# Sequence swaps on a minibinder facing a helix and an open strand of a small metal-handling protein

The site poses a mixed chemical problem. One half is a helix face lined with small and polar side chains, which offers little greasy surface to bury. The other half is a strand whose backbone is free to pair with a binder strand, and whose flanking side chains include several acids. A binder therefore has to pair with the strand, cover the small residues closely, and satisfy the polar groups it buries.

The target is a heavy metal transport/detoxification protein from Actinomycetes, and the sequence shown may be one domain of it. Nothing here has been tested at the bench: structures and outcomes alike are computed by a prediction model.

Target sequence: MTTGYAVTGMTCGHCATSVTNELNRVPGVETVSVDVEGGTVTIGSTTALDDEAVRAAVDEAGYQLTGKI

The target's helix contributes G13, H14, A16, T17, T20, N21, N24 and R25, and its strand runs from E30 to D35, with V36 and E37 just beyond. The binder is a 92-residue minibinder.

Starting design: GEPFEVDVTVTVLNDPELEDELDIDADPTPDPDNNKVTVTVTITYGDESVTVDITIDDLKPGKPKYLSKKVTLAGLIVVVGVLVKRYPDDNG

Backbone model:
């Protein structure tokens, strides 16, 4: 299943690595796709994601989750 | 020349110090007519190796995309990430 989130604070392509690594620690996450200029993250998972776990991962990476798409 | 810029990153989640021990081989296959790139990444740790195919599609000039996959290799949890940037067509 695929879930999209709006994320702010990503300013370069290499910044996507940090948010991706934190998101890959969230249970059920298998793939992460980042549109850096669009400010969106799309997560492929085997189960429904815990939105608060996703938010915490984004915060840990140094960015801000602003919404769910 | 290649119309795409490809940057591959590899991270080890459960033992980050071992990232330097990995041997990474990336082989991008651009398909500009279909606005996509497939990158085949082979990661080797000692005698163990794994190959990951990462396909990034719907590429637009000047709009980089990043895609990652999580794999296991020799007990390591490895995140393979690919950043692809498509250059604009040469308008000469």
């Amino acid at each position: 299943m695929t879930t999209g989130y709006a994320v702010t604070g990503m300013t370069c392509g290499h910044c996507a690595t940090s948010v991706t690594n934190e998101l890959n620690r969230v249970p059920g996450v298998e793939t992460v796709s980042v549109d850096v200029e669009g400010g969106t993250v799309t997560i492929g998972s085997t189960t429904a994601l815990d939105d608060e776990a996703v938010r915490a991962a984004v915060d840990e990476a140094g960015y801000q989750l602003t919404g769910k798409i | 020349g290649e119309p795409f810029e490809v940057d591959v990153t590899v991270t080890v989640l459960n033992d980050p110090e071992l990232e330097d021990e990995l041997d990474i081989d990336a082989d991008p296959t651009p398909d500009p007519d279909n606005n996509k790139v497939t990158v085949t990444v082979t990661i080797t740790y000692g005698d163990e190796s794994v190959t990951v195919d990462i396909t990034i599609d719907d590429l637009k000039p000047g709009k980089p995309k990043y895609l990652s996959k999580k794999v296991t290799l020799a007990g390591l949890i490895v995140v393979v990430g690919v950043l692809v940037k498509r250059y604009p067509d040469d308008n000469g």

In the starting model, binder strand 5 lies along the target strand, with Y66, S68 and K70 pairing through their backbones with V34, V32 and E30. Binder residues T11, L13 and V79 face the target's helix. Each round below applies its swaps to the working design, meaning the best design so far.

## 1. K69R and V79F

This round swaps K69 on strand 5 for arginine and V79 on strand 6 for phenylalanine. The result ranks lower, and the working design stays as it is. Before the swaps, K69 only grazes the target's E30 and T31, while V79 packs against N24. Afterwards the model finds no placement it trusts, so no new contacts can be read. Phenylalanine is much bulkier than valine and may not fit beside N24, though the two swaps are not separated.

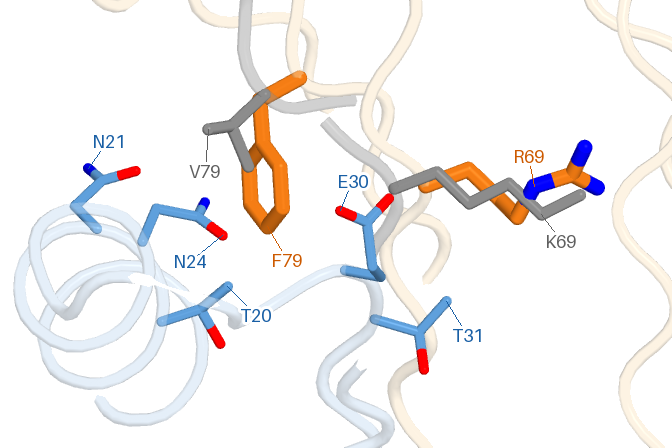
Close-up of V79F and K69R near target residues T20, N21, N24, E30 and T31, with the old side chains gray, the new ones orange and the target's residues blue. Each close-up shows one of several predicted models, with close polar atoms joined by dashes; a bond that most other predictions lack is treated as absent in the text.

## 2. L13H and S68N

Here L13, in a loop, becomes histidine, and S68, in the middle of strand 5, becomes asparagine. The variant ranks far lower and is dropped. L13 had packed on N21, N24 and R25 of the target, with its backbone hydrogen-bonded to R25. S68 had hydrogen-bonded to N24 while its backbone paired with V32. None of this can be traced in the variant, whose pose is not reliable. One plausible factor is the loss of leucine's greasy surface, but either swap could be to blame.

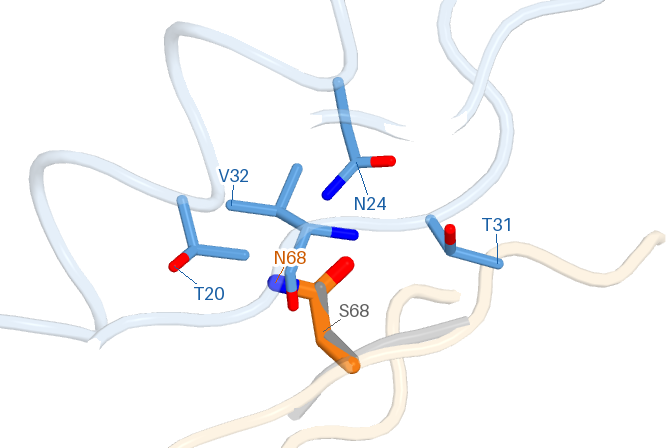
Close-up of S68N, with the variant laid onto the earlier design's pose, near target residues T20, N24, T31 and V32.

## 3. P64T and S68A

P64, near the start of strand 5, becomes threonine, and S68 becomes alanine. The pair is a better predicted binder, and both swaps enter the working design. P64 had only brushed the target from V34 to E37. T64 pairs its backbone with V36, packs on V36, and hydrogen-bonds to E37 through both backbone and side chain. Proline lacks the backbone N–H that strand pairing commonly uses, which probably explains the new pairing. At 68 the hydrogen bond to N24 disappears, while the backbone pairing with V32 stays. Nearby, K65 now packs on D35, and L13 no longer packs on R25. The gains cluster around T64, but no variant tests it alone.

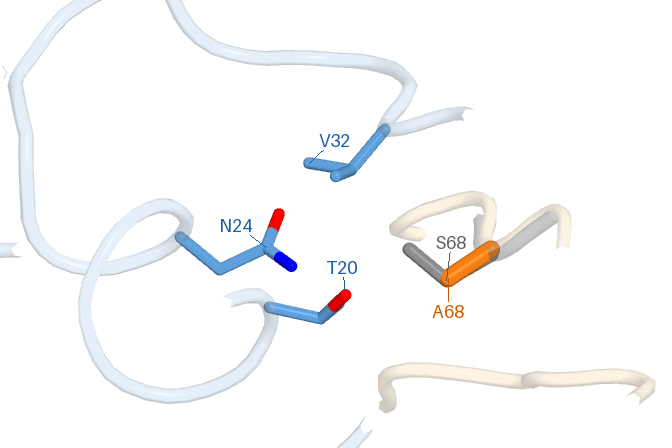
Close-up of S68A near target residues T20, N24 and V32.

## 4. D7S, A68E and K70G

D7 on strand 1 becomes serine, A68 becomes glutamate and K70, further along strand 5, becomes glycine. This combination ranks far lower, so the working design is unchanged. K70 had been a busy residue: its side chain hydrogen-bonds to the backbones of N24 and V29 and packs on N24, and its backbone pairs with E30. A68 had paired with V32, and D7 had lightly touched H14. The variant has no trustworthy pose. Glycine has no side chain to replace lysine's contacts, which may account for part of the drop, but the new acid at 68 is an equally open suspect.

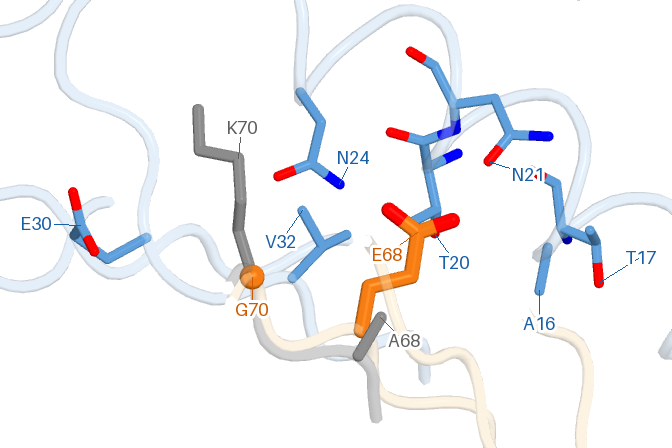
Close-up of A68E and K70G, with the variant laid onto the earlier design's pose, near target residues A16, T17, T20, N21, N24, E30 and V32.

## 5. K36T and T64H

K36 on strand 3 becomes threonine, and the recently introduced T64 becomes histidine. The variant is a poorer predicted binder, and T64 is kept. Position 36 has no lasting contact with the target before or after. H64 still hydrogen-bonds to E37 through backbone and side chain, and it packs on both V36 and E37, but the backbone pairing with V36 is gone. The larger histidine ring may disturb that pairing.

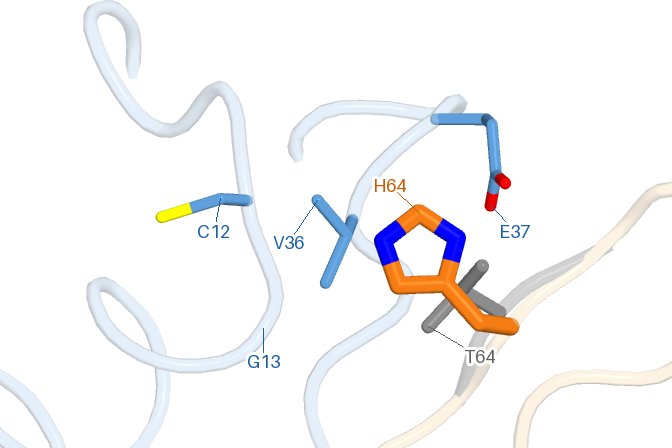
Close-up of T64H near target residues C12, G13, V36 and E37.

## 6. T11I and G62A

T11 on strand 1 becomes isoleucine, and G62, at the beginning of strand 5, becomes alanine. The variant ranks level with the working design, which is not replaced. Position 11 grazes N21 with either side chain, and position 62 grazes E37 with either one. Since neither light contact changes, the flat result is unsurprising.

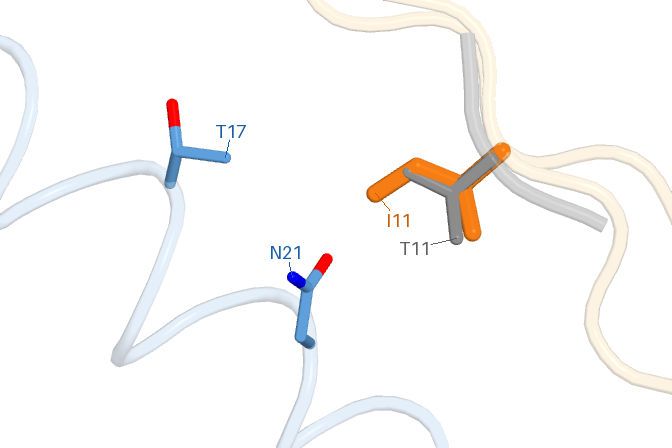
Close-up of T11I near target residues T17 and N21.

## 7. K63H and L83Q

K63 on strand 5 becomes histidine, and L83 on strand 6 becomes glutamine. Together they rank lower, and the working design stands. K63 had only touched E37, whereas H63 packs on it. At 83, leucine and glutamine both pack on G13. The contact list therefore does not explain the loss. Exchanging greasy leucine for a polar side chain is a possible cause.

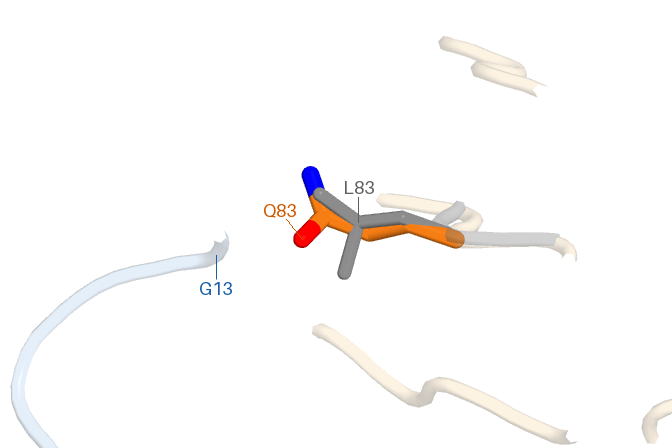
Close-up of L83Q near target residue G13.

## 8. K63Y, V79L and L83Q

K63 becomes tyrosine, V79 becomes leucine, and L83 again becomes glutamine. The triple swap is a poorer predicted binder and is not carried forward. Y63 makes only light contact with D35 and E37. L79 reaches a little further than valine, packing on T20 as well as N24, and Q83 still sits against G13. As in the previous round, the listed contacts hold up while the ranking falls. L83Q is common to both rounds, but so is the loss of lysine at 63, so the cause stays unresolved.

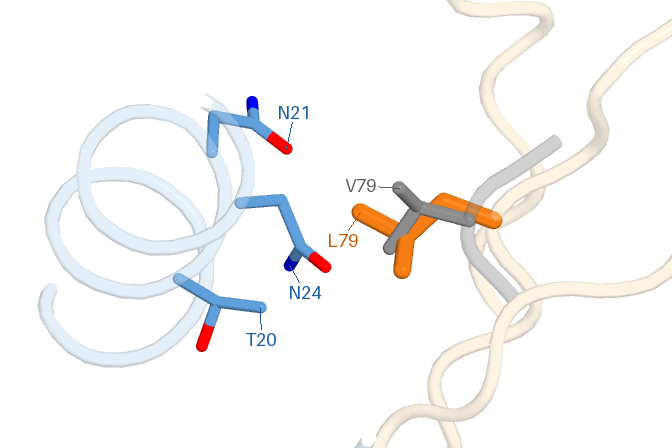
Close-up of V79L near target residues T20, N21 and N24.

## 9. T11A, K70H and V79Q

T11 becomes alanine, K70 becomes histidine and V79 becomes glutamine. The outcome is about even, and the working design keeps its residues. A11 loses the faint touch on N21. H70 only skims N24, V29 and E30, where lysine had hydrogen bonds and backbone pairing. Q79, on the other hand, hydrogen-bonds to N24, where valine had packed. That new polar contact perhaps offsets some of what is lost at 70.

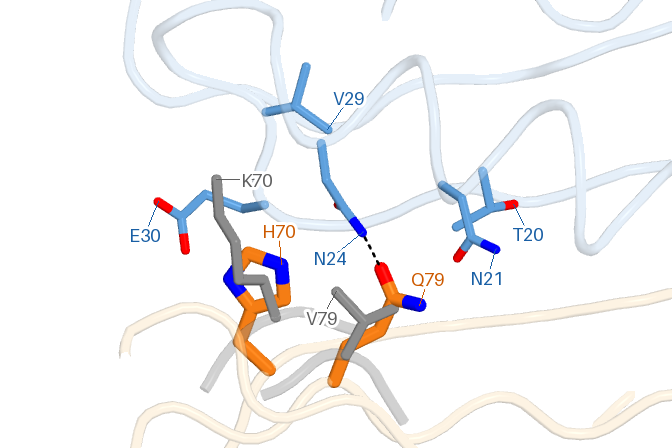
Close-up of K70H and V79Q near target residues T20, N21, N24, V29 and E30.

## 10. L13F, K69I and V79L

L13 becomes phenylalanine, K69 becomes isoleucine and V79 becomes leucine. This set ranks lower, and the working design remains. L13 had packed on N24, but F13 packs on T17 and N21 instead. K69 had packed on T31, while I69 only brushes E30 and T31. Position 79 packs on N24 throughout. The isoleucine also removes a positive charge close to the acidic E30, a likely but unproven cost.

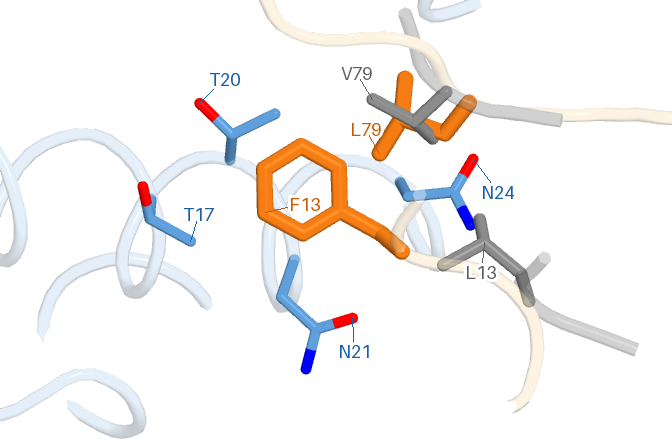
Close-up of L13F and V79L, with the old binder laid onto the new pose, near target residues T17, T20, N21 and N24.

## 11. L13I, K63R and L67N

L13 becomes isoleucine, K63 becomes arginine, and L67 on strand 5 becomes asparagine. The variant ranks about equal to the working design and does not displace it. I13 packs on N24 just as leucine does. R63 forms salt bridges with D35 and E37 and packs on E37, which lysine had only touched. N67 still packs on S33 and adds a hydrogen bond to it. These polar gains bring no predicted benefit, possibly because the same groups would otherwise be satisfied by water.

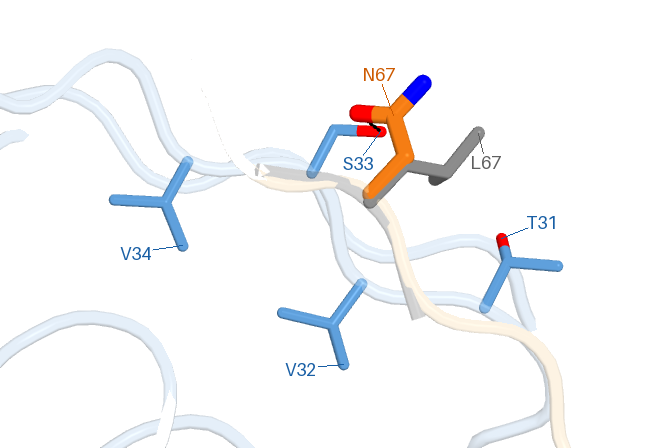
Close-up of L67N near target residues T31, V32, S33 and V34.

## 12. Y45V, A68S and K70H

Y45 on strand 3 becomes valine, A68 returns to serine, and K70 becomes histidine. The variant ranks higher, and all three swaps join the working design. Position 45 has no steady contact with the target in either form. S68 regains its hydrogen bond to N24 and keeps its pairing with V32. H70 hydrogen-bonds through its side chain to N24 and to the backbone of V29, packs on E30, and still pairs with E30. Y66 gains a hydrogen bond to T20 but stops packing on A16, and K69 stops packing on T31. Serine's hydroxyl can make the polar contact with N24 that alanine cannot, which may help, though the credit is shared.

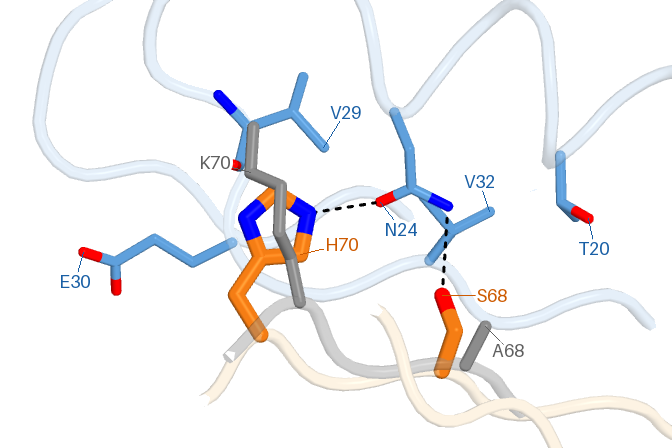
Close-up of K70H and A68S near target residues T20, N24, V29, E30 and V32.

## 13. K69A and L83N

K69 becomes alanine, and L83 becomes asparagine. The pair ranks far lower, and neither swap is kept. Position 69 lightly touches E30 and T31 in both forms. L83 had packed on G13, whereas the shorter, polar N83 hardly reaches it, probably leaving that glycine less well covered. Further off, T64 loses its backbone pairing with V36, its packing there and its backbone hydrogen bond to E37. New packing of L13 on R25 and Y66 on A16 does not make up the difference.

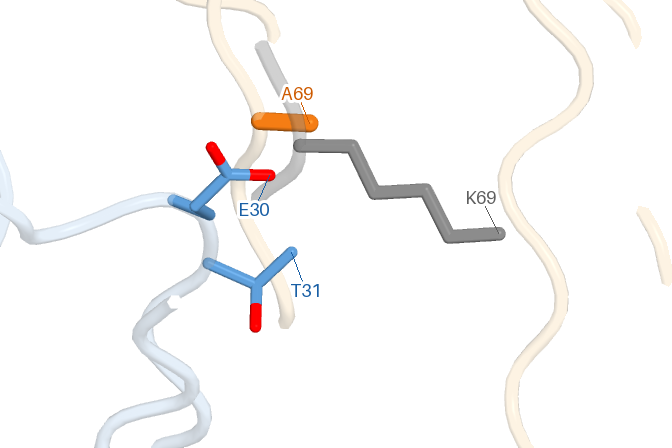
Close-up of K69A near target residues E30 and T31.

## 14. D7N, Y66V and L83H

D7 becomes asparagine, Y66 in the centre of strand 5 becomes valine, and L83 becomes histidine. The result is a poorer predicted binder, so the working design holds. N7 loses a light touch on H14. Y66 had hydrogen-bonded to T20 and packed on T20 and V34. V66 packs on A16 alone, though its backbone still pairs with V34. H83 continues to pack on G13. Valine is smaller than tyrosine and has no hydroxyl, so the thinner contact at 66 is a reasonable suspect.

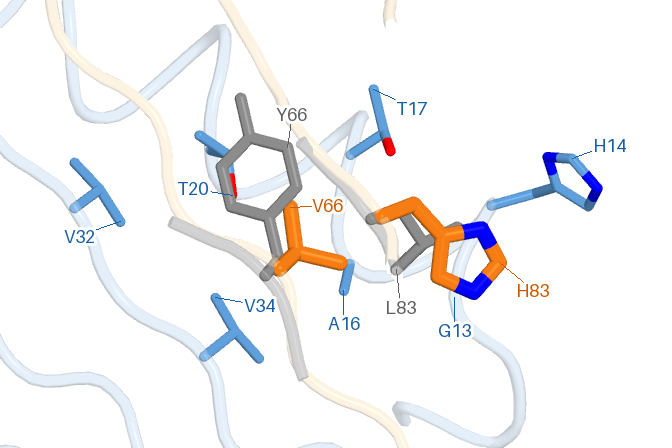
Close-up of Y66V and L83H near target residues G13, H14, A16, T17, T20, V32 and V34.

## 15. K63R, S68T and K69Y

K63 becomes arginine, S68 becomes threonine and K69 becomes tyrosine. The variant ranks lower and is set aside, although many individual contacts look richer. R63 makes a salt bridge with D35 and still packs on E37. T68 keeps serine's contacts and adds a side-chain hydrogen bond to the backbone of V32. Y69 packs on T31, and H70 now packs on N24. Y66, meanwhile, trades its hydrogen bond to T20 and its packing on V34 for packing on A16 and T17. The contacts give no clear reason for the fall; losing lysine's charge near E30 may contribute.

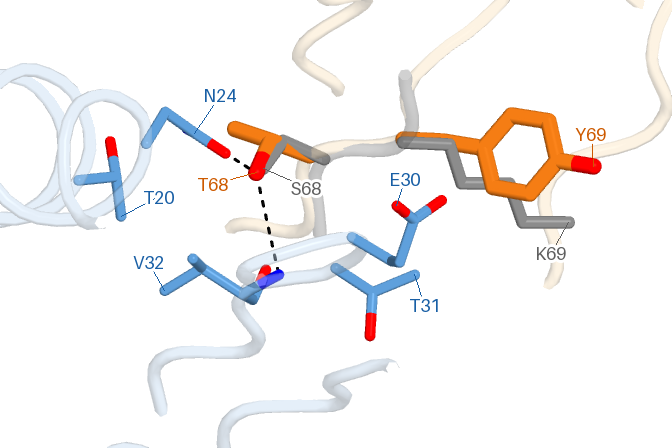
Close-up of S68T and K69Y near target residues T20, N24, E30, T31 and V32.

## 16. T9W, T11I and Y66I

T9 on strand 1 becomes tryptophan, T11 becomes isoleucine, and Y66 becomes isoleucine. The trio is a better predicted binder, and it becomes part of the working design. T9 had merely touched T17, while W9 packs on T17 and T20 and hydrogen-bonds to N21. I11 now packs on N21 instead of grazing it. I66 gives up tyrosine's hydrogen bond to T20 but packs on A16, T17, T20 and V34, with its backbone pairing intact. S68 also gains a side-chain hydrogen bond to the backbone of V32. The larger greasy surface across the helix probably helps, but the three swaps cannot be ranked against each other.

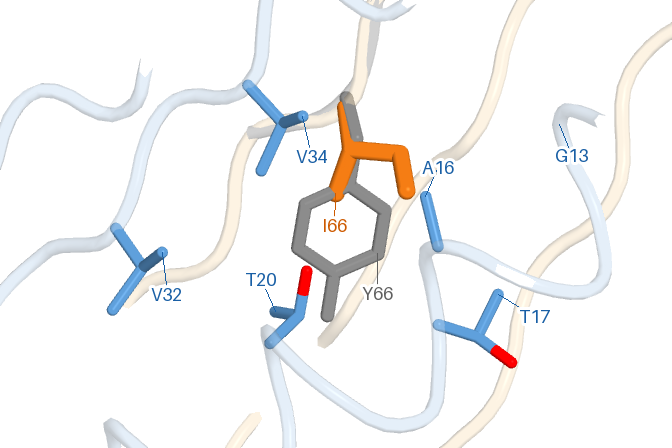
Close-up of Y66I near target residues G13, A16, T17, T20, V32 and V34.

## 17. K63R, I66Q and L67Y

K63 becomes arginine, I66 becomes glutamine and L67 becomes tyrosine. This variant ranks lower, and the working design is left intact. R63 packs on E37 as lysine does. Q66 hydrogen-bonds to T17, T20 and the backbone of A16, yet it packs only on A16, where isoleucine had also covered T17, T20 and V34. Y67 packs on T31 as well as S33. Elsewhere, W9 loses its hydrogen bond to N21, and S68 loses both of its side-chain hydrogen bonds. Replacing a greasy residue with a polar one at 66 may cost more than the new hydrogen bonds return.

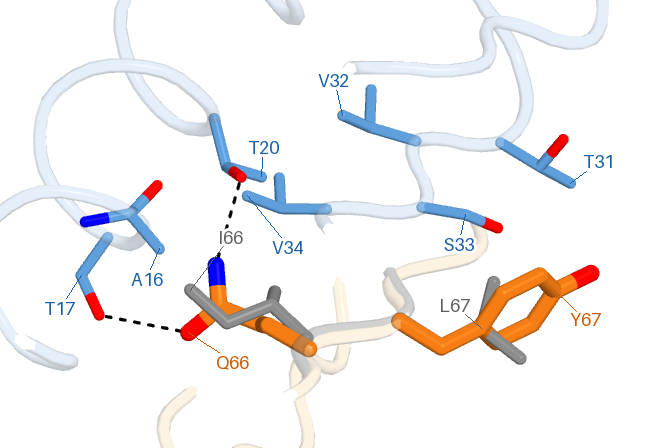
Close-up of I66Q and L67Y near target residues A16, T17, T20, T31, V32, S33 and V34.

## The final design

The best design overall is the one from round 16. It ranks far higher than the starting design, and its interface is predicted with confidence. It differs from the start by T9W, T11I, Y45V, P64T, Y66I and K70H, with serine back at 68.

Final design: GEPFEVDVWVIVLNDPELEDELDIDADPTPDPDNNKVTVTVTITVGDESVTVDITIDDLKPGKTKILSKHVTLAGLIVVVGVLVKRYPDDNG

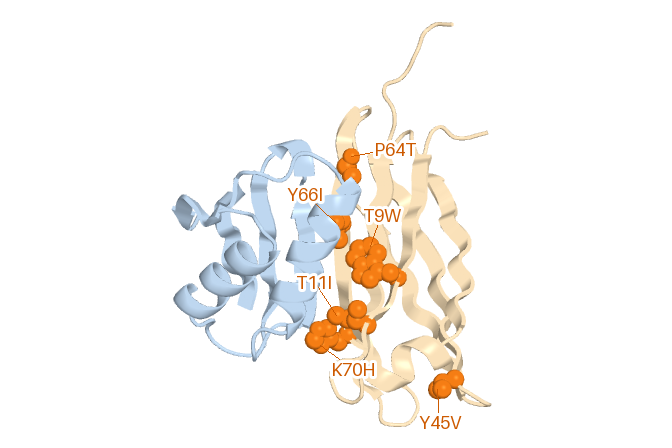
The whole final complex, with the target pale blue, the binder pale orange, and the side chains that differ from the start shown as orange spheres.

## What this target wants from a binder

The predictions favor a binder strand that pairs cleanly with the target's V32, V34 and V36, and with E30 at one end. Binder positions 64, 66, 68 and 70 carry that pairing. At 64, threonine fits the pattern, while proline and histidine both lack the pairing with V36. At 68, a small side chain is the safest choice: serine can also reach N24, alanine is tolerated, and the versions with asparagine, glutamate or threonine all rank lower in mixed company. At 70, lysine and histidine both serve, and glycine appears only in a failed combination.

Against the helix, the predictions favor greasy side chains that spread over its small residues. Isoleucine at 66 does this best among those tried, with tryptophan at 9 and isoleucine at 11 alongside it, though 11 on its own seems to matter little. Leucine at 83 should cover G13, since every round that replaces it with a polar residue ranks lower, always with other swaps present. Valine at 79 is best left alone, as none of its replacements helps.

Near the acids E30, D35 and E37, keeping lysine at 63 and 69 is the cautious choice. Arginine at 63 can form salt bridges, but never with a predicted gain. The broader caution is that extra polar contacts do not reliably improve the ranking here, particularly when they cost greasy cover or disturb the strand pairing.